Client: How does a binder cover exposed aromatic and aliphatic side chains while satisfying the backbone groups and charges among them? That is the problem at this largely β-stranded site on an NfeD-like C-terminal domain-containing protein from Oscillatoriales.

The target is: MSINDVETAIVDEQIRPNEPGRVCFENSWWPAKCDRDMTFEPGEVVRVVGIDNITLIVAASFAIDSES

The starting 90-residue minibinder is: SINLYGVRMRPAFRHGDRVLYAVGIPSRALAERAAALFRREGIAALVEEPRPPRPGEPPADVHVNINVRNEDALRAAERIVREIAERAAQ

Predicted structure:
């Protein structure tokens, strides 16, 4: 399986820039963090963009984040 | 993928050549035993308990999340999962 598959998860516990939270994927729960200065609330869909050992690195579900 | 006596091992996330697996196990005691066995084989493992299900949600198992880095580790993980499943059947 290559990197080009889009994997998404649903936030279960809030994820803040310096405080890991948790996501749910197919009835399994995973610690999750974001490398950007962003906060994700429970119920939001996020993309899994990397793995730090067993902690998921997540990002916005679509990478249009230049709105300002 | 293994699904035997309520113990389920499936791939959850792939990133490059690394694959994280979710191993669903119906009891906390068996999950902790599985995690210890994975760690003895050099497989990173973390026990995660689900939230209580919301009304209408199916219940979720305790999971052992594992980071499998090669074929030897995969074979070891599969053997451990089968052993745990046999204990769950007892």
């Amino acid at each position: 399986m290559s990197i080009n598959d889009v994997e998404t998860a649903i936030v279960d516990e809030q994820i803040r820039p310096n405080e890991p939270g948790r996501v749910c994927f197919e009835n399994s729960w995973w610690p999750a963090k974001c490398d950007r200065d962003m906060t994700f609330e429970p119920g939001e869909v996020v993309r899994v963009v990397g793995i730090d050992n067993i902690t998921l690195i997540v990002a916005a579900s679509f990478a249009i984040d230049s709105e300002s | 993928s293994i699904n035997l006596y309520g113990v389920r091992m499936r791939p959850a996330f792939r990133h490059g050549d690394r694959v994280l697996y979710a191993v669903g196990i119906p009891s906390r005691a068996l999950a902790e035993r599985a995690a210890a066995l994975f760690r003895r084989e050099g497989i990173a493992a973390l026990v995660e308990e689900p939230r209580p299900p919301r009304p209408g949600e199916p219940p979720a198992d305790v999971h052992v999340n594992i980071n499998v880095r090669n074929e030897d580790a995969l074979r070891a993980a599969e053997r451990i999962v089968r052993e745990i499943a046999e204990r769950a059947a007892q």

Consultant: Every structure and binding effect here is computed by a prediction model, not measured in a laboratory. Each design makes replacements in the best binder so far, the parent sequence.

Client: Are Asn65 to Arg and Asn67 to Asp a help, a hindrance, or neither?

Consultant: A large predicted hindrance. In the parent sequence, these fifth-strand asparagines hydrogen-bond to the backbone of target Trp29 and Asn53, respectively. Charged replacements may suit those groups poorly, but the design has no reliable pose to show it.

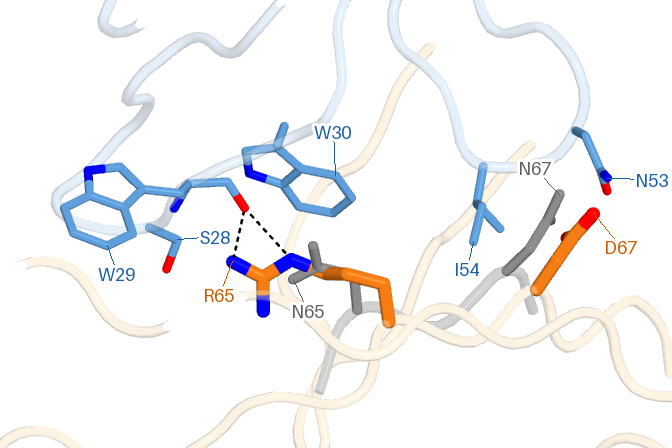
Asn65 to Arg and Asn67 to Asp near target Trp29, Trp30 and Asn53, with old side chains gray, new ones orange and target residues blue. Each close-up shows one of several predicted models, with close polar atoms joined by dashes; the text follows the consensus of the predictions, so the two can differ.

Client: With Phe13 to Ile and Arg51 to Lys, is binding tighter than in the parent sequence?

Consultant: No, it is predicted to be weaker. Lys51 keeps the loop's salt bridge to target Asp12. On the second strand, Ile13 still meets target Phe25, Trp30 and Leu56, but trades Glu7 and Val48 for Val6. Losing the broad ring may outweigh the hydrogen bonds gained elsewhere.

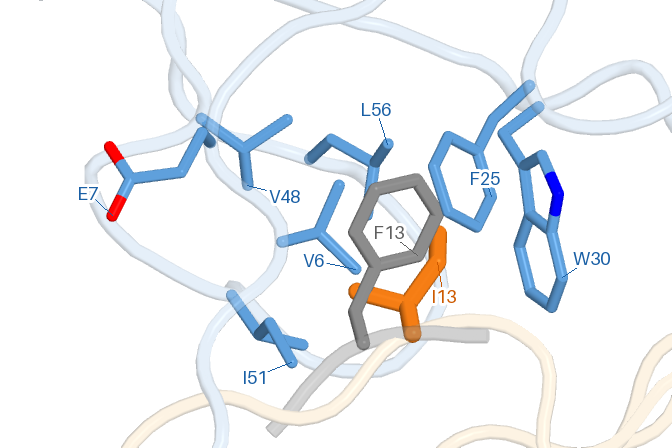
Phe13 to Ile among target Val6, Phe25, Trp30 and Val48.

Client: Does His63 to Glu leave binding better or worse?

Consultant: Worse, by prediction. His63, on the fifth strand, rests against target Ser28. The new pose is uncertain, but a carboxylate is plausibly a poor substitute for that ring.

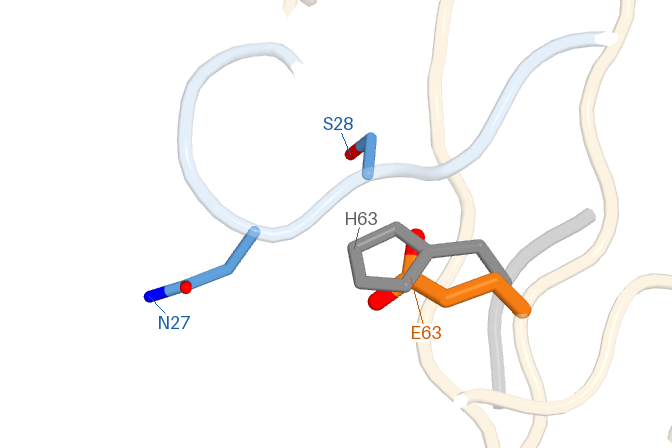
His63 to Glu beside target Asn27 and Ser28.

Client: How does Leu20 to Ile with Asn65 to Ala fare?

Consultant: Far worse in the model, which cannot place it confidently. Leu20, on the third strand, normally lies against target Trp30 and Ile51, and alanine cannot make Asn65's hydrogen bond. Either replacement could be responsible.

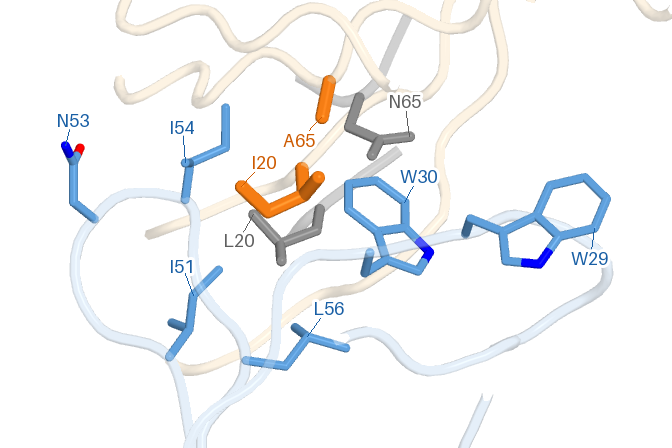
Leu20 to Ile and Asn65 to Ala near target Trp29, Trp30 and Ile51.

Client: Where does Leu20 to Glu with Leu46 to Met land relative to the parent sequence?

Consultant: Below it in predicted binding, with no dependable pose. Glutamate brings charge to a hydrophobic contact, while flexible methionine may loosen the fourth strand's fit against target Pro31 and Ile54.

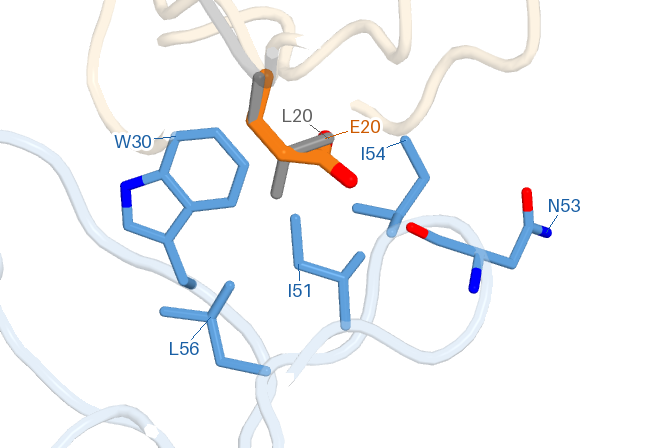
Leu20 to Glu near target Trp30, Ile51 and Ile54.

Client: In which direction does Leu20 to Ile alone push binding?

Consultant: Sharply downward, the model says, and the pose is unresolved. Hydrophobicity is therefore not enough: branching nearer the backbone probably spoils the fit against target Trp30 and Ile51. The contacts do not explain why the glutamate design suffers less.

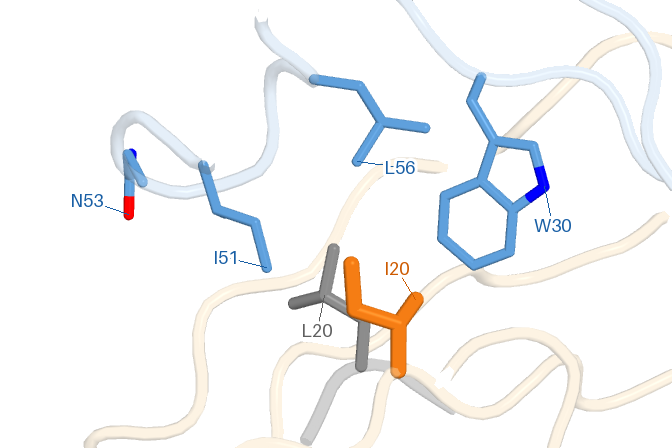
Leu20 to Ile beside target Trp30 and Ile51.

Client: What is your verdict on Ala12 to Ser?

Consultant: A predicted hindrance. This second-strand methyl group touches target Phe25 and Trp30. No trustworthy pose emerges, but a hydroxyl against those rings might give up water without finding a new partner.

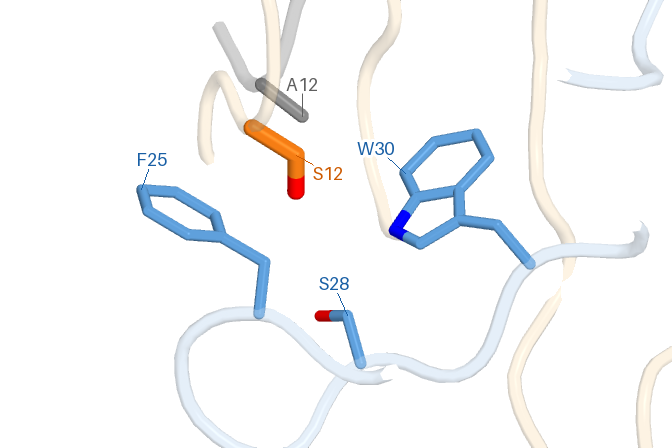
Ala12 to Ser beside target Phe25 and Trp30.

Client: Does Ala22 to Trp with Ile66 to His bind more tightly?

Consultant: No, computed binding is weaker, and the placement is uncertain. Both are strand positions: Ala22 only grazes target Ser28 and Trp30, and Ile66 target Ile54. Added bulk or polarity could disturb either the interface or the binder's own fold.

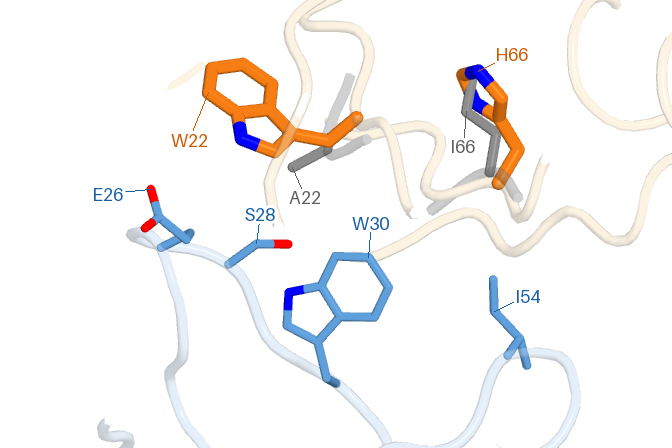
Ala22 to Trp and Ile66 to His near target Ser28, Trp30 and Ile54.

Client: Is binding better or worse with Ala12 to Val?

Consultant: Better, by prediction, so Val12 enters the parent sequence. It keeps target Phe25 and Trp30 and adds Glu26. Nearby, binder Phe13 gains target Asn4 and Gly50, and binder Arg14 makes a backbone hydrogen bond to that Asn4. Given the serine result, this spot seems to favor a little more nonpolar bulk.

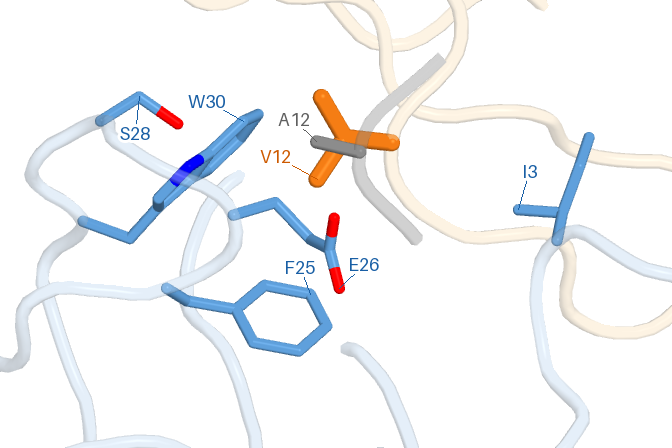
Ala12 to Val among target Phe25, Glu26 and Trp30.

Client: How does Arg10 to Tyr with Asn65 to Met compare with that new parent sequence?

Consultant: It fares far worse in the prediction, with no settled pose. Arg10, on the second strand, ordinarily hydrogen-bonds to the backbone of target Glu26. Tyrosine may not reproduce that, and methionine lacks the amide that engages target Trp29.

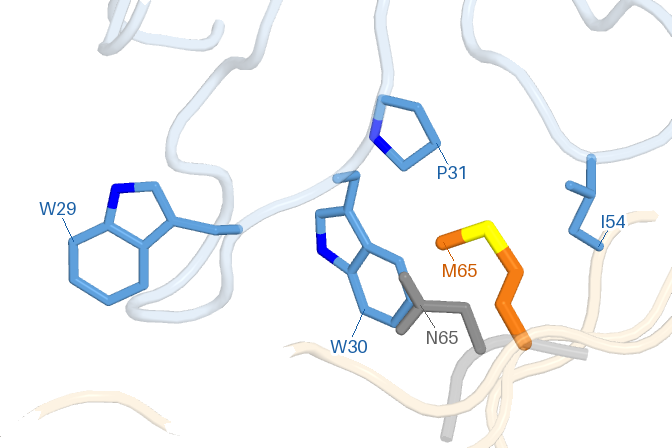
Asn65 to Met near target Trp29, Trp30 and Ile54.

Client: Where does Arg18 to Gln with Glu48 to Asp land?

Consultant: Above the parent sequence in predicted binding, and both replacements carry forward. Gln18 maintains the third strand's contact with target Ile51. In a loop, the shorter Asp48 gives up a salt bridge to target Arg22 and contact with Pro31, but hydrogen-bonds to the backbone of target Trp29. Binder Asn65 also gains a bond to target Ser28. These bonds may be worth more than the ion pair, though neither replacement is tested alone.

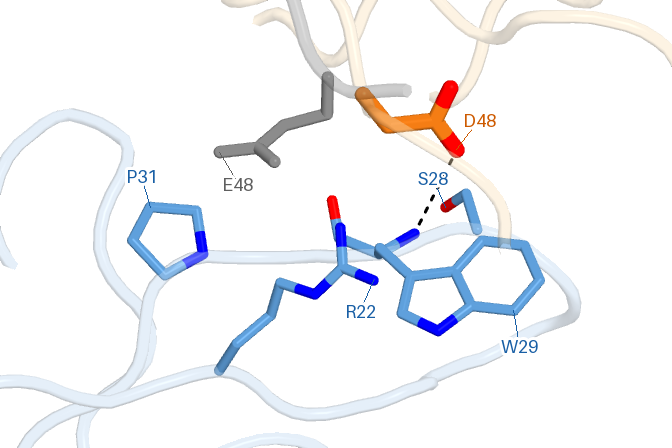
Glu48 to Asp near target Arg22, Trp29 and Pro31.

Client: Which way do Asp48 to Pro and Arg69 to Gly push binding?

Consultant: Downward, as modelled. Pro48 still touches target Trp29 but loses the bond to its backbone, while Gly69 drops another loop's hydrogen bond, to target Asn53. Either loss could matter.

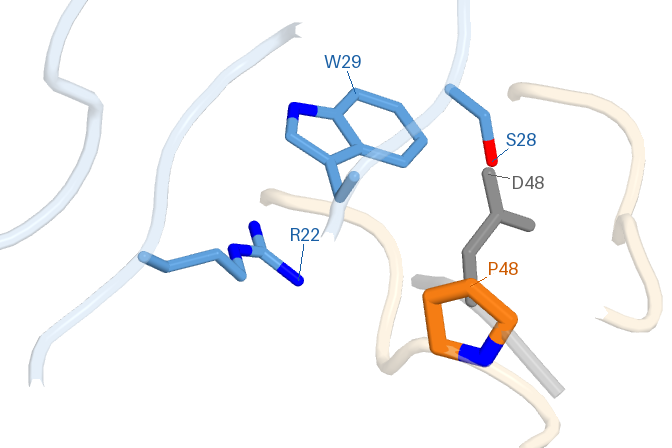
Asp48 to Pro beside target Ser28 and Trp29.

Client: Do Gln18 to Phe and Asn65 to Met help or hinder?

Consultant: They hinder predicted binding greatly. Without a credible pose, the new ring's fit against target Ile51 is unknown. Methionine again removes the amide that bonds to target Ser28 and Trp29, making it the likelier cause.

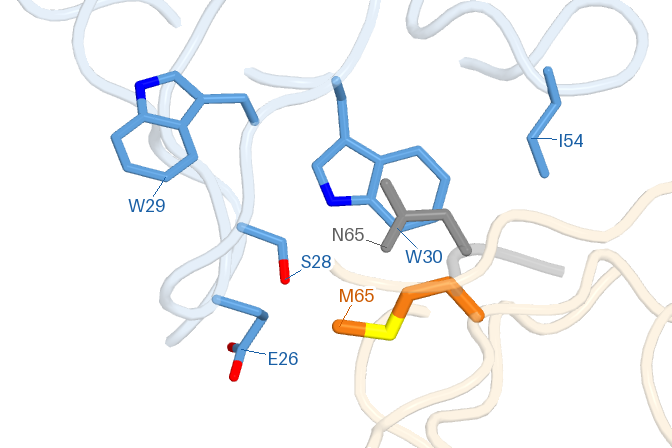
Asn65 to Met near target Ser28, Trp29 and Trp30.

Client: Do Leu20 to Phe and Ile66 to Val tighten binding?

Consultant: No, it is expected to be much weaker. Val66 stays marginal to the interface. Phe20 keeps target Trp30 and Ile51 and adds Ile54, but binder Phe13 exchanges target Asn4, Val48 and Gly50 for Val6 and Trp30. The added ring may displace Phe13 from a better fit.

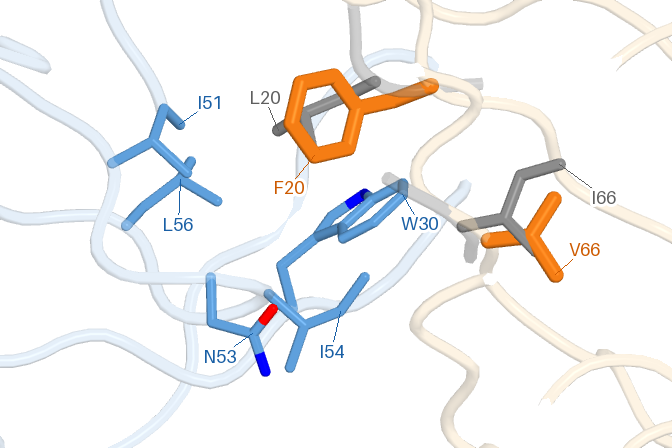
Leu20 to Phe and Ile66 to Val near target Trp30, Ile51 and Ile54.

Client: Do Ala44 to Leu and Asp48 to Thr leave binding better or worse?

Consultant: Worse, in the model. Leu44, in a loop, makes fuller contact with target Asn53. Thr48 keeps the backbone bond to target Trp29, but both it and binder Pro50 lose their packing there, and binder Glu49 loses its backbone bond to target Arg22. Keeping the hydrogen bond is apparently not enough to seat this loop.

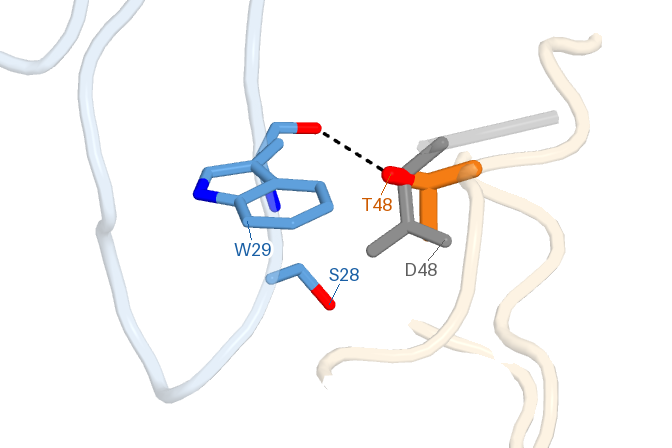
Asp48 to Thr beside target Ser28 and Trp29.

Client: How does Gln18 to Leu with Arg51 to Trp fare?

Consultant: Far worse, by prediction. Leu18 scarcely reaches target Ile51. Where Arg51 only skims the surface, Trp51 meets target Cys24, Asn27 and Trp29 and bonds to the Asn27 backbone. However, binder Glu49 and Pro50 lose their holds on target Arg22 and Trp29, so the indole may gain contacts at its loop's expense.

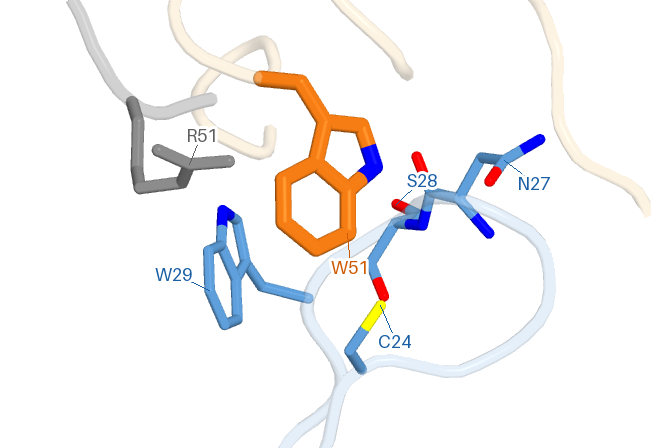
Arg51 to Trp near target Cys24, Asn27 and Trp29, with the old binder laid onto the new pose.

Client: Which design is best overall?

Consultant: The one carrying Ala12 to Val, Arg18 to Gln and Glu48 to Asp. It is predicted to bind far better than the start, with a confidently modelled interface.

Its sequence is: SINLYGVRMRPVFRHGDQVLYAVGIPSRALAERAAALFRREGIAALVDEPRPPRPGEPPADVHVNINVRNEDALRAAERIVREIAERAAQ

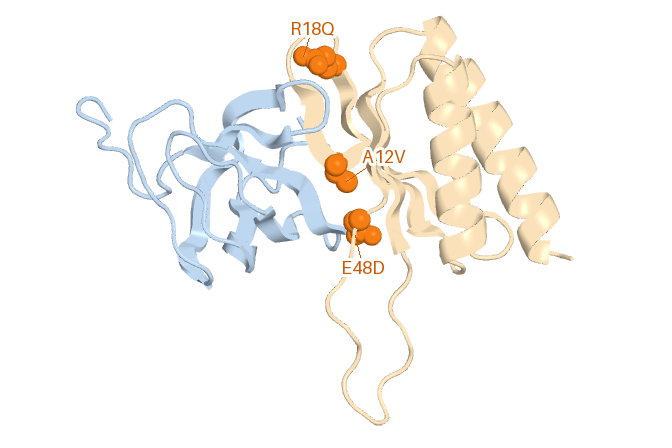
The final complex, with the target pale blue, the binder pale orange and side chains that differ from the start as orange spheres.

Client: What does this target want from a binder?

Consultant: The predictions favor closely fitted nonpolar side chains over target Phe25, Trp30 and Ile51: valine at binder position 12, leucine at 20 and probably phenylalanine at 13. They also prefer histidine to glutamate at 63, beside target Ser28.

Around that patch, they favor side chains that hydrogen-bond to the target's backbone: binder Asp48 and Asn65 to target Trp29, binder Arg10 to target Glu26, and binder Asn67 to target Asn53. That evidence comes from paired replacements, so each individual contribution is less certain.

They disfavor a hydroxyl at position 12, reshaping Leu20 even to its isomer, designs that lose Asn65's amide, and bulky rings whose new contacts come at the cost of existing ones.